# Side-chain requirements of a minibinder against PilT

The target is the bacterial twitching motility protein PilT, or possibly one domain of it, with the sequence: MRVLIDTHAFLWWVEGDRPLAARARAALADQDNECLFSLASVWELAIKAGLGKLKLALPVRRYVVENVVANNFRLLEIRVPHLGRVESLPAHHGDPFDRLLIAQALEENLAVVTADPVFRKYGVKRIW

The starting design is a minibinder of 64 residues: MSEPARRFVLASPRFIPAFGSGDPGFLKHASRQYLKAFKELSKEEAAEQLEDFSRQLKEAIEES

This is the structural model for those sequences.
């Protein structure tokens, strides 16, 4: 199964100080799953770390590189069709990064590991 | 190209070096400039610029 991990679930999985729900943890640990981490989430981390809104244990590039490699995640690029899809999304979610992840999940037919129940309002399969 | 798109093209290349630098001040400055320019883009302009940006960001991650 192809699964997309959202930004907060990635942080929780990597840091380990706040356990994921059992279904989320099982999905990320399953070696038959292709686990994707979006460049939208990388961008969110970099912006928030740069603005001081998020504290990471490493400089942001090292944090991303080391944890993407350690967990064998694949990077998901942002494509024009994903951004076109954002335009048609109903206004259930206001966070632009989450709207982009929802659009990517719909365009790429991905389940999403996320604690946010709003993802289901868009017809996205939520794993939590 | 529109003026907002031109300003974004001038501002956005600084983000990738800042992302890779480990320098919080550089990342803070580049992040502020990037967001300011990005907010001015039309949605069509934003789509094209983000696709190019994400490719550059992926390359910066994978070439370490």
């Amino acid at each position: 199964m192809r699964v997309l991990i959202d930004t907060h679930a990635f942080l929780w999985w990597v840091e380990g100080d706040r356990p994921l729900a059992a279904r989320a943890r099982a999905a990320l640990a399953d070696q038959d799953n292709e686990c994707l981490f979006s460049l939208a989430s990388v961008w969110e981390l970099a912006i928030k770390a740069g603005l001081g809104k998020l504290k990471l244990a490493l400089p942001v590039r090292r944090y991303v590189v080391e944890n993407v490699v350690a967990n064998n995640f694949r990077l998901l690029e942002i494509r024009v069709p994903h951004l076109g899809r954002v335009e048609s999304l109903p206004a259930h979610h206001g966070d632009p990064f989450d709207r982009l992840l929802i659009a990517q999940a719909l365009e790429e037919n991905l389940a999403v590991v996320t604690a946010d129940p709003v993802f289901r309002k868009y017809g996205v399969k939520r794993i939590w | 190209m529109s003026e907002p798109a031109r300003r974004f093209v001038l501002a956005s290349p600084r983000f990738i070096p800042a992302f890779g630098s480990g320098d919080p001040g550089f990342l803070k400055h580049a992040s502020r400039q990037y967001l300011k320019a990005f907010k001015e883009l039309s949605k069509e302009e934003a789509a094209e610029q983000l696709e190019d940006f994400s490719r550059q960001l992926k390359e910066a991650i994978e070439e370490s």

The site is largely helical and hydrophobic. Binder helices 1 and 2 lie against the target helix bearing Val42, Trp43, Ala46, Ile47 and Gly50. Binder helix 3 runs from target Glu87 and Leu83, past Trp43 and the loop of Glu77, Ile78 and Arg79, to Leu75, Val64 and Arg61.

All structures and outcomes here are computed, not measured, and real binding may differ. Each variant carries one or more swaps and is compared with its parent, the best design up to that point.

## Around target Trp43 and the neighbouring loop

L57Y replaces a leucine on binder helix 3 that rests against target Val42 and Trp43. Predicted binding is greatly reduced. The variant cannot be placed reliably on the target, so its contacts are unknown, but a long, rigid ring with a hydroxyl probably fits poorly in a hydrophobic space that suits leucine.

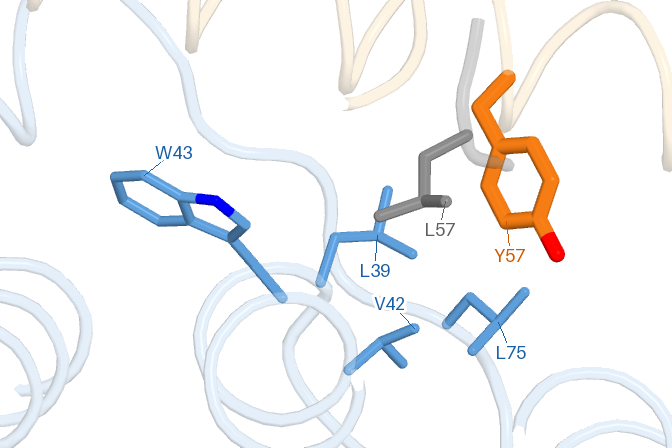
L57Y laid onto the parent's pose, with the old side chain in gray, the new one in orange, and target Leu39, Val42, Trp43 and Leu75 in blue. The close-ups each come from a single predicted structure, whose polar contacts are dashed; some don't hold up in repeat predictions, and the text doesn't count them.

On the same helix, binder Glu51 lies against target Arg79 and Val80 and hydrogen-bonds to the Val80 backbone. The swap E51M is inferior by the score and leaves the binding mode uncertain. Methionine has a similar reach but no carboxylate, so loss of the hydrogen bond is a plausible cause.

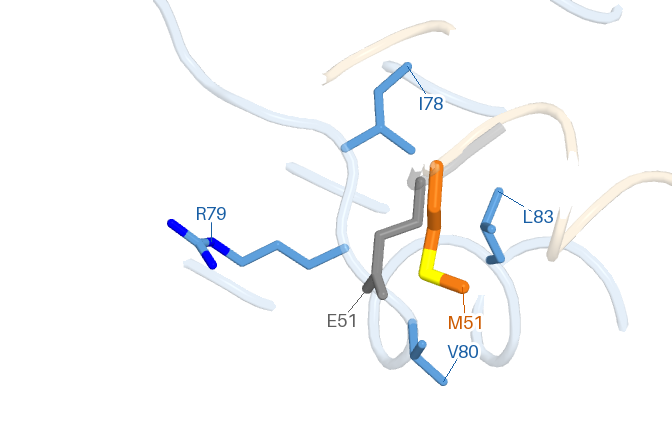
E51M beside target Ile78, Arg79, Val80 and Leu83.

F15M alters binder helix 1, where Phe15 covers target Ala46 and Ile47. The swap is predicted to be harmful, and no dependable complex emerges. Both side chains are hydrophobic, which suggests that the broad, rigid ring provides a fit that a flexible chain does not.

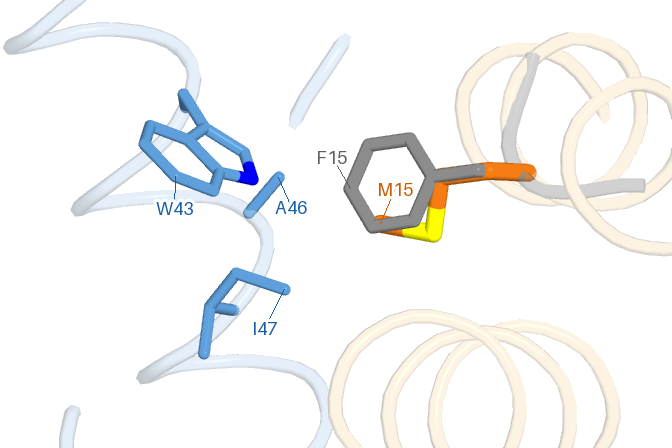
F15M with target Trp43, Ala46 and Ile47.

## The ends of helix 3 and the contact at target Gly50

Near the start of helix 3, K43R changes a binder lysine that touches target Glu87. Predicted binding is essentially unchanged, and the parent is retained. Arg43 forms a salt bridge with Glu87, and binder Leu50 gains a contact with target Ile78. An ion pair at the rim of an interface competes with water, which may be why it adds so little.

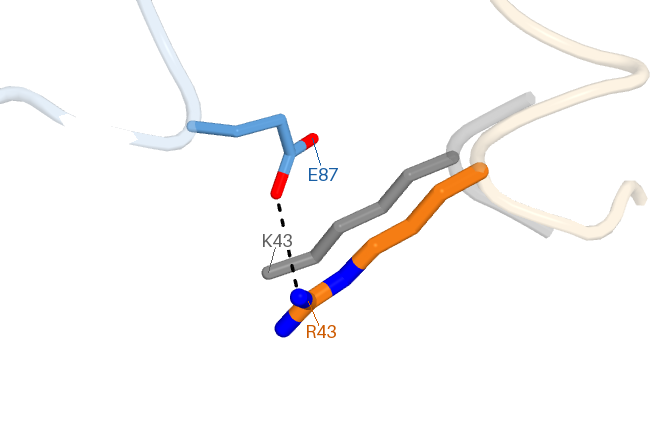
K43R opposite target Glu87.

L27I+K58R involves two binder helices. Leu27 on helix 2 sits over target Gly50, while Lys58 on helix 3 lies along target Leu39 and Leu75 and forms a salt bridge with Glu77. The variant is far inferior by the score, with no trustworthy placement. Isoleucine branches close to the backbone and may sit badly over Gly50, or arginine's broad head may not fit where lysine does, but the effects cannot be separated.

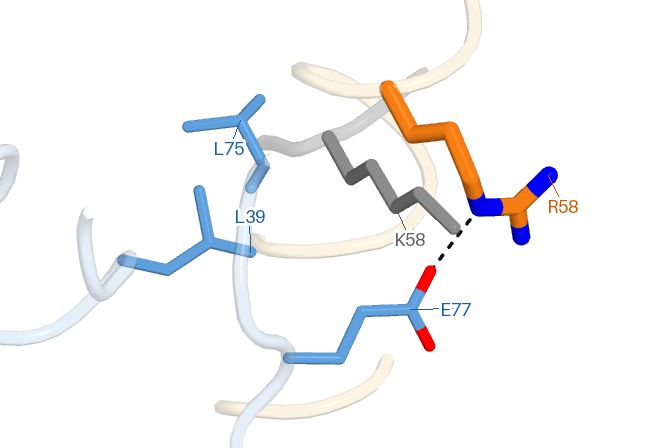
K58R among target Leu39, Leu75 and Glu77.

Toward the end of helix 3, binder Glu62 only grazes target Leu75. With E62I, predicted binding is reduced. The new contacts are unresolved, and so faint an original contact does not explain the result. Isoleucine may simply be less suited to a helix end.

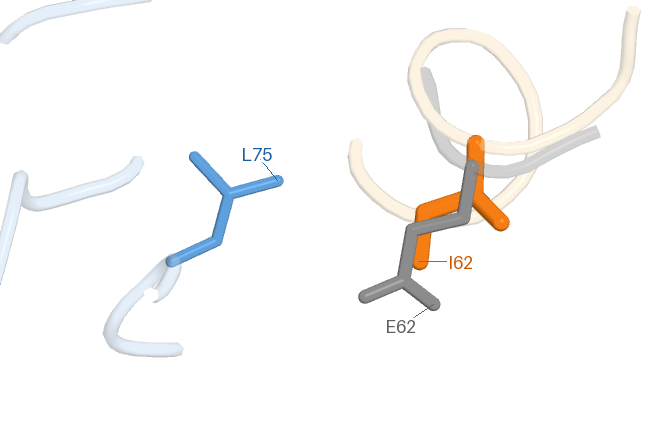
E62I near target Leu75.

## The surfaces at target Arg61 and Val80

F19V+P24L changes binder Phe19, which nestles among target Val42, Ala46, Val60 and Arg61, and binder Pro24, which has no consistent target contact. Together the swaps are predicted to be harmful, and the binder's position becomes ill defined. Valine probably leaves much of the ring's space empty, although replacing the proline could also disturb helix 2.

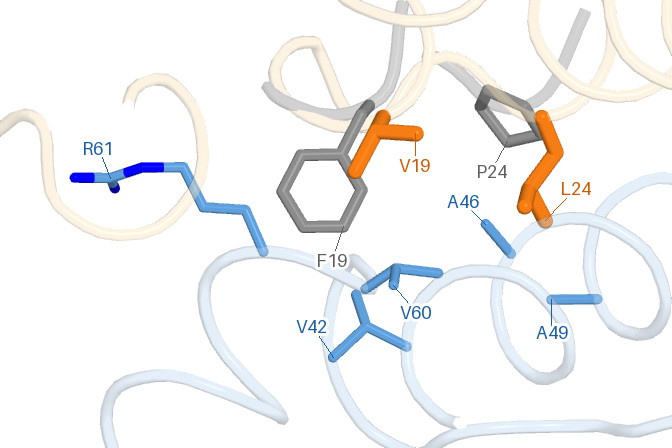
F19V+P24L with target Val42, Ala46, Ala49, Val60 and Arg61.

E51A trims the binder glutamate that meets target Arg79 and Val80 to a methyl group. Predicted binding is reduced, again without a reliable arrangement of the chains. Alanine, like methionine, cannot reproduce the hydrogen bond to the Val80 backbone, which strengthens the inference that this bond matters.

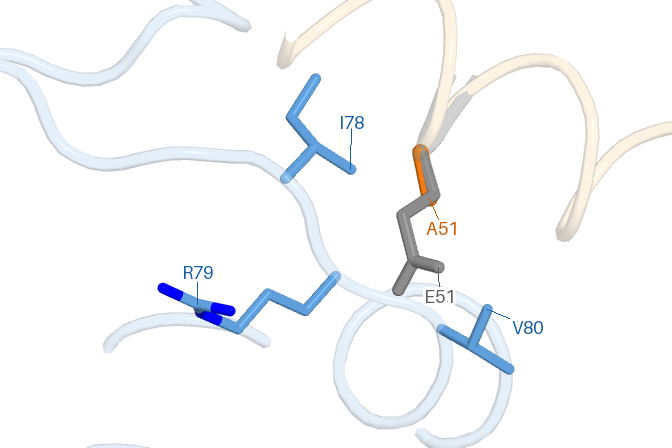
E51A beside target Ile78, Arg79 and Val80.

G20A adds a methyl group on binder helix 1, where Gly20 brushes target Arg61. Predicted binding is improved, and this variant becomes the parent. Ala20 touches Arg61 just as lightly, so the contacts do not account for the gain. Alanine favors helices more than glycine does and may steady the segment carrying binder Phe15 and Phe19.

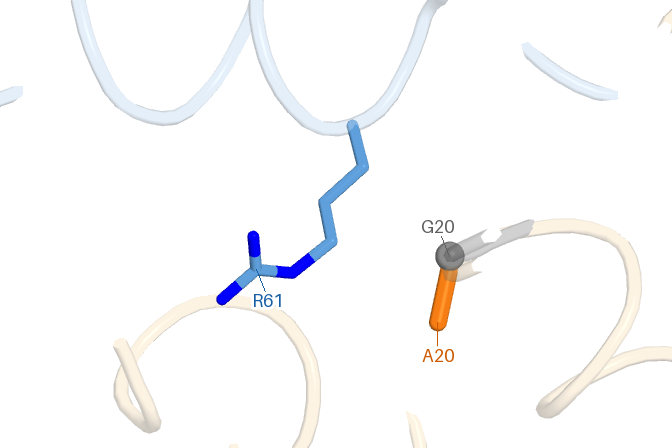
G20A next to target Arg61.

In the new parent, binder Lys43 forms a salt bridge with target Glu87, and binder Glu51 still engages target Arg79 and Val80. K43P+E51K, which replaces both, is predicted to be very harmful and yields no credible pose. Lysine at 51 cannot accept a hydrogen bond and would bring positive charge near Arg79, though this variant alone cannot assign the loss to either swap.

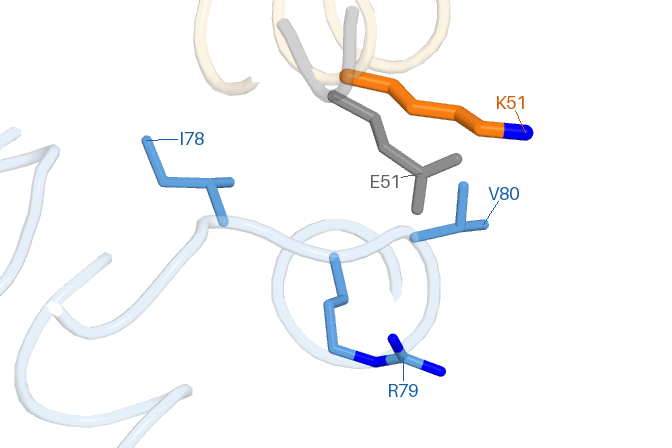
E51K facing target Ile78, Arg79 and Val80.

P17K+I61V replaces a proline in binder helix 1 that makes no lasting target contact, and shortens binder Ile61, which lies against target Val42, Val64, Val65 and Leu75. The variant is far superior by the score and becomes the parent, carrying both swaps forward with G20A. Val61 keeps Val64 and Leu75, gives up Val42 and Val65, and hydrogen-bonds through its backbone to target Arg61. Binder Tyr34 also gains a contact with target Ile47. Removing the proline may regularize helix 1, and the smaller valine may let helix 3 settle closer, but neither swap is tested alone.

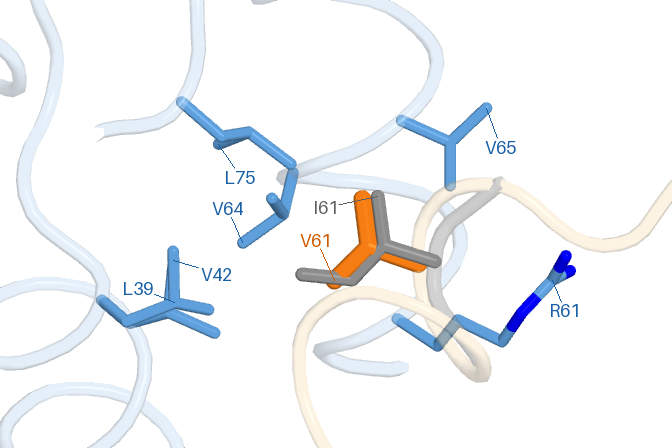
I61V among target Leu39, Val42, Arg61, Val64, Val65 and Leu75.

## The middle of helix 3

E51D keeps the charge of the binder glutamate at target Arg79 and Val80 but shortens it by a methylene. Predicted binding is sharply reduced. Asp51 still touches Val80, yet loses both the hydrogen bond to its backbone and the contact with Arg79. Binder Leu57 also parts from target Leu39, which it touches in the parent. Charge alone is apparently insufficient, and every replacement at 51 is consistent with a need for an acceptor at glutamate's reach.

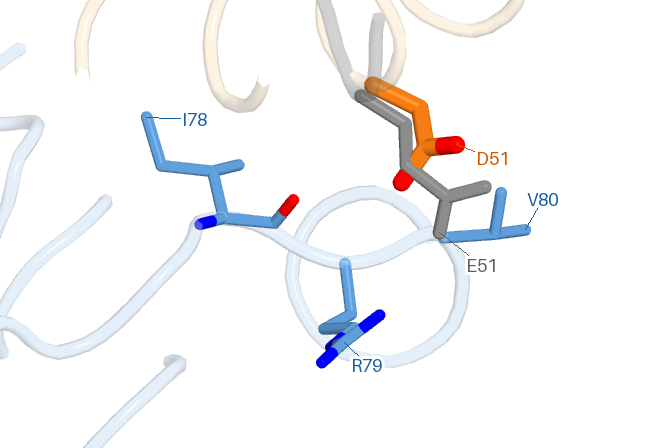
E51D alongside target Ile78, Arg79 and Val80.

The neighbouring binder residue, Leu50, contacts target Trp43 and Leu83. Enlarging it with L50W gives a variant that is far inferior by the score. Trp50 keeps these partners and adds target Ile78, while binder Phe15 gains Trp43. However, binder Ala47, Ser54 and Leu57 lose their packing against target Leu83, Ile78 and Leu39, respectively. The indole probably props helix 3 away from the surface, trading fit along the helix for local contact.

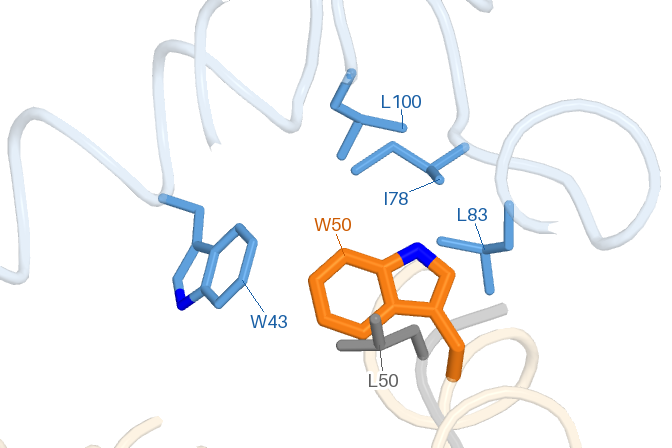
L50W with target Trp43, Ile78, Leu83 and Leu100.

## The rims at target Glu87 and Arg61

K43P+E63S changes binder Lys43, the salt-bridge partner of target Glu87, and binder Glu63, whose backbone hydrogen-bonds to target Arg61 just beyond helix 3. The pair is predicted to be harmless but offers no clear gain, so the parent stands. Pro43 hardly reaches Glu87, while Ser63 preserves the hydrogen bond, as is reasonable for an interaction made by the main chain.

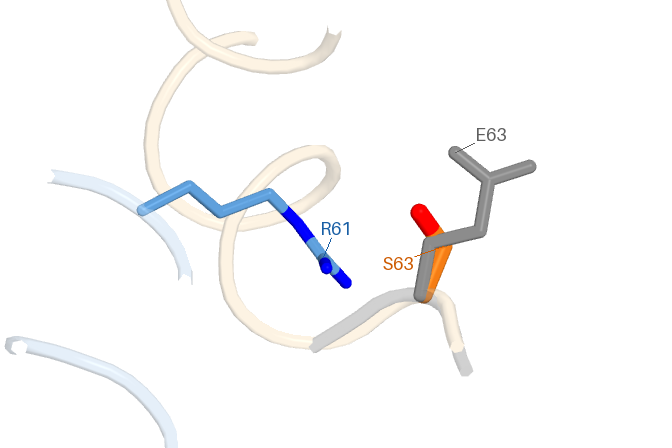
E63S near target Arg61.

K43P+A47M combines the same swap opposite target Glu87 with a longer side chain at binder Ala47, which touches target Leu83. The variant is about level with the parent by the score and is not carried forward. Pro43 again only skims Glu87, and Met47 retains Leu83 without finding another partner. Its extra length may extend toward solvent.

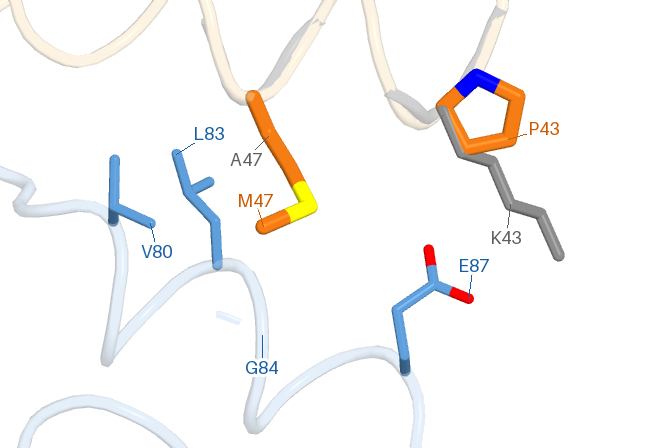
K43P+A47M with target Val80, Leu83, Gly84 and Glu87.

K43P alone isolates the binder lysine that pairs with target Glu87. Predicted binding is effectively unchanged, and the parent keeps Lys43. Proline makes only a glancing contact, so the salt bridge appears dispensable, and the ring is probably tolerated because it sits near the start of a helix. This points to E51K as the likely source of the loss in K43P+E51K, although that variant has an earlier parent.

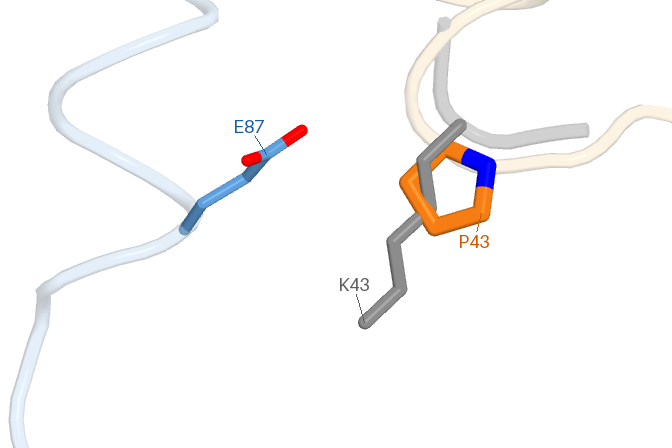
K43P opposite target Glu87.

## The interface as a whole

The best design carries P17K+G20A+I61V and has a confidently modelled interface, with predicted binding greatly improved over the start: MSEPARRFVLASPRFIKAFASGDPGFLKHASRQYLKAFKELSKEEAAEQLEDFSRQLKEAVEES

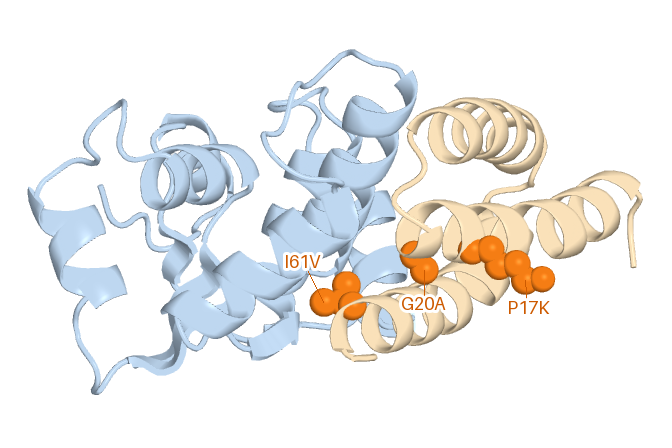
The final complex, with the target in pale blue, the binder in pale orange and the side chains of P17K+G20A+I61V as orange spheres.

The predictions favor a closely fitted hydrophobic face. Binder Tyr34, Phe38, Leu50, Phe53 and Leu57 surround target Trp43, while binder Phe15, Phe19, Leu27 and Leu35 cover the adjoining surface at Ala46, Ile47 and Gly50. Leucine is preferred to the large aromatics tried at 50 and 57, and phenylalanine to methionine at 15. Support for keeping Phe19, Leu27 and Lys58 comes from paired swaps, and the roles of Tyr34, Leu35, Phe38 and Phe53 rest on modelled contacts alone.

The clearest polar preference is for glutamate at binder position 51, long enough to hydrogen-bond to the backbone of target Val80. Glutamate is also favored over isoleucine at 62, whereas positions 43, 47 and 63 tolerate the swaps tried. Alanine is favored at 20, as is lysine at 17 together with valine at 61, which suggests value in a regular helix 1 and a compact side chain against target Val64 and Leu75. On these predictions, a binder should above all avoid extra bulk at 50 and 57, and any shortening, neutralization or charge reversal of Glu51.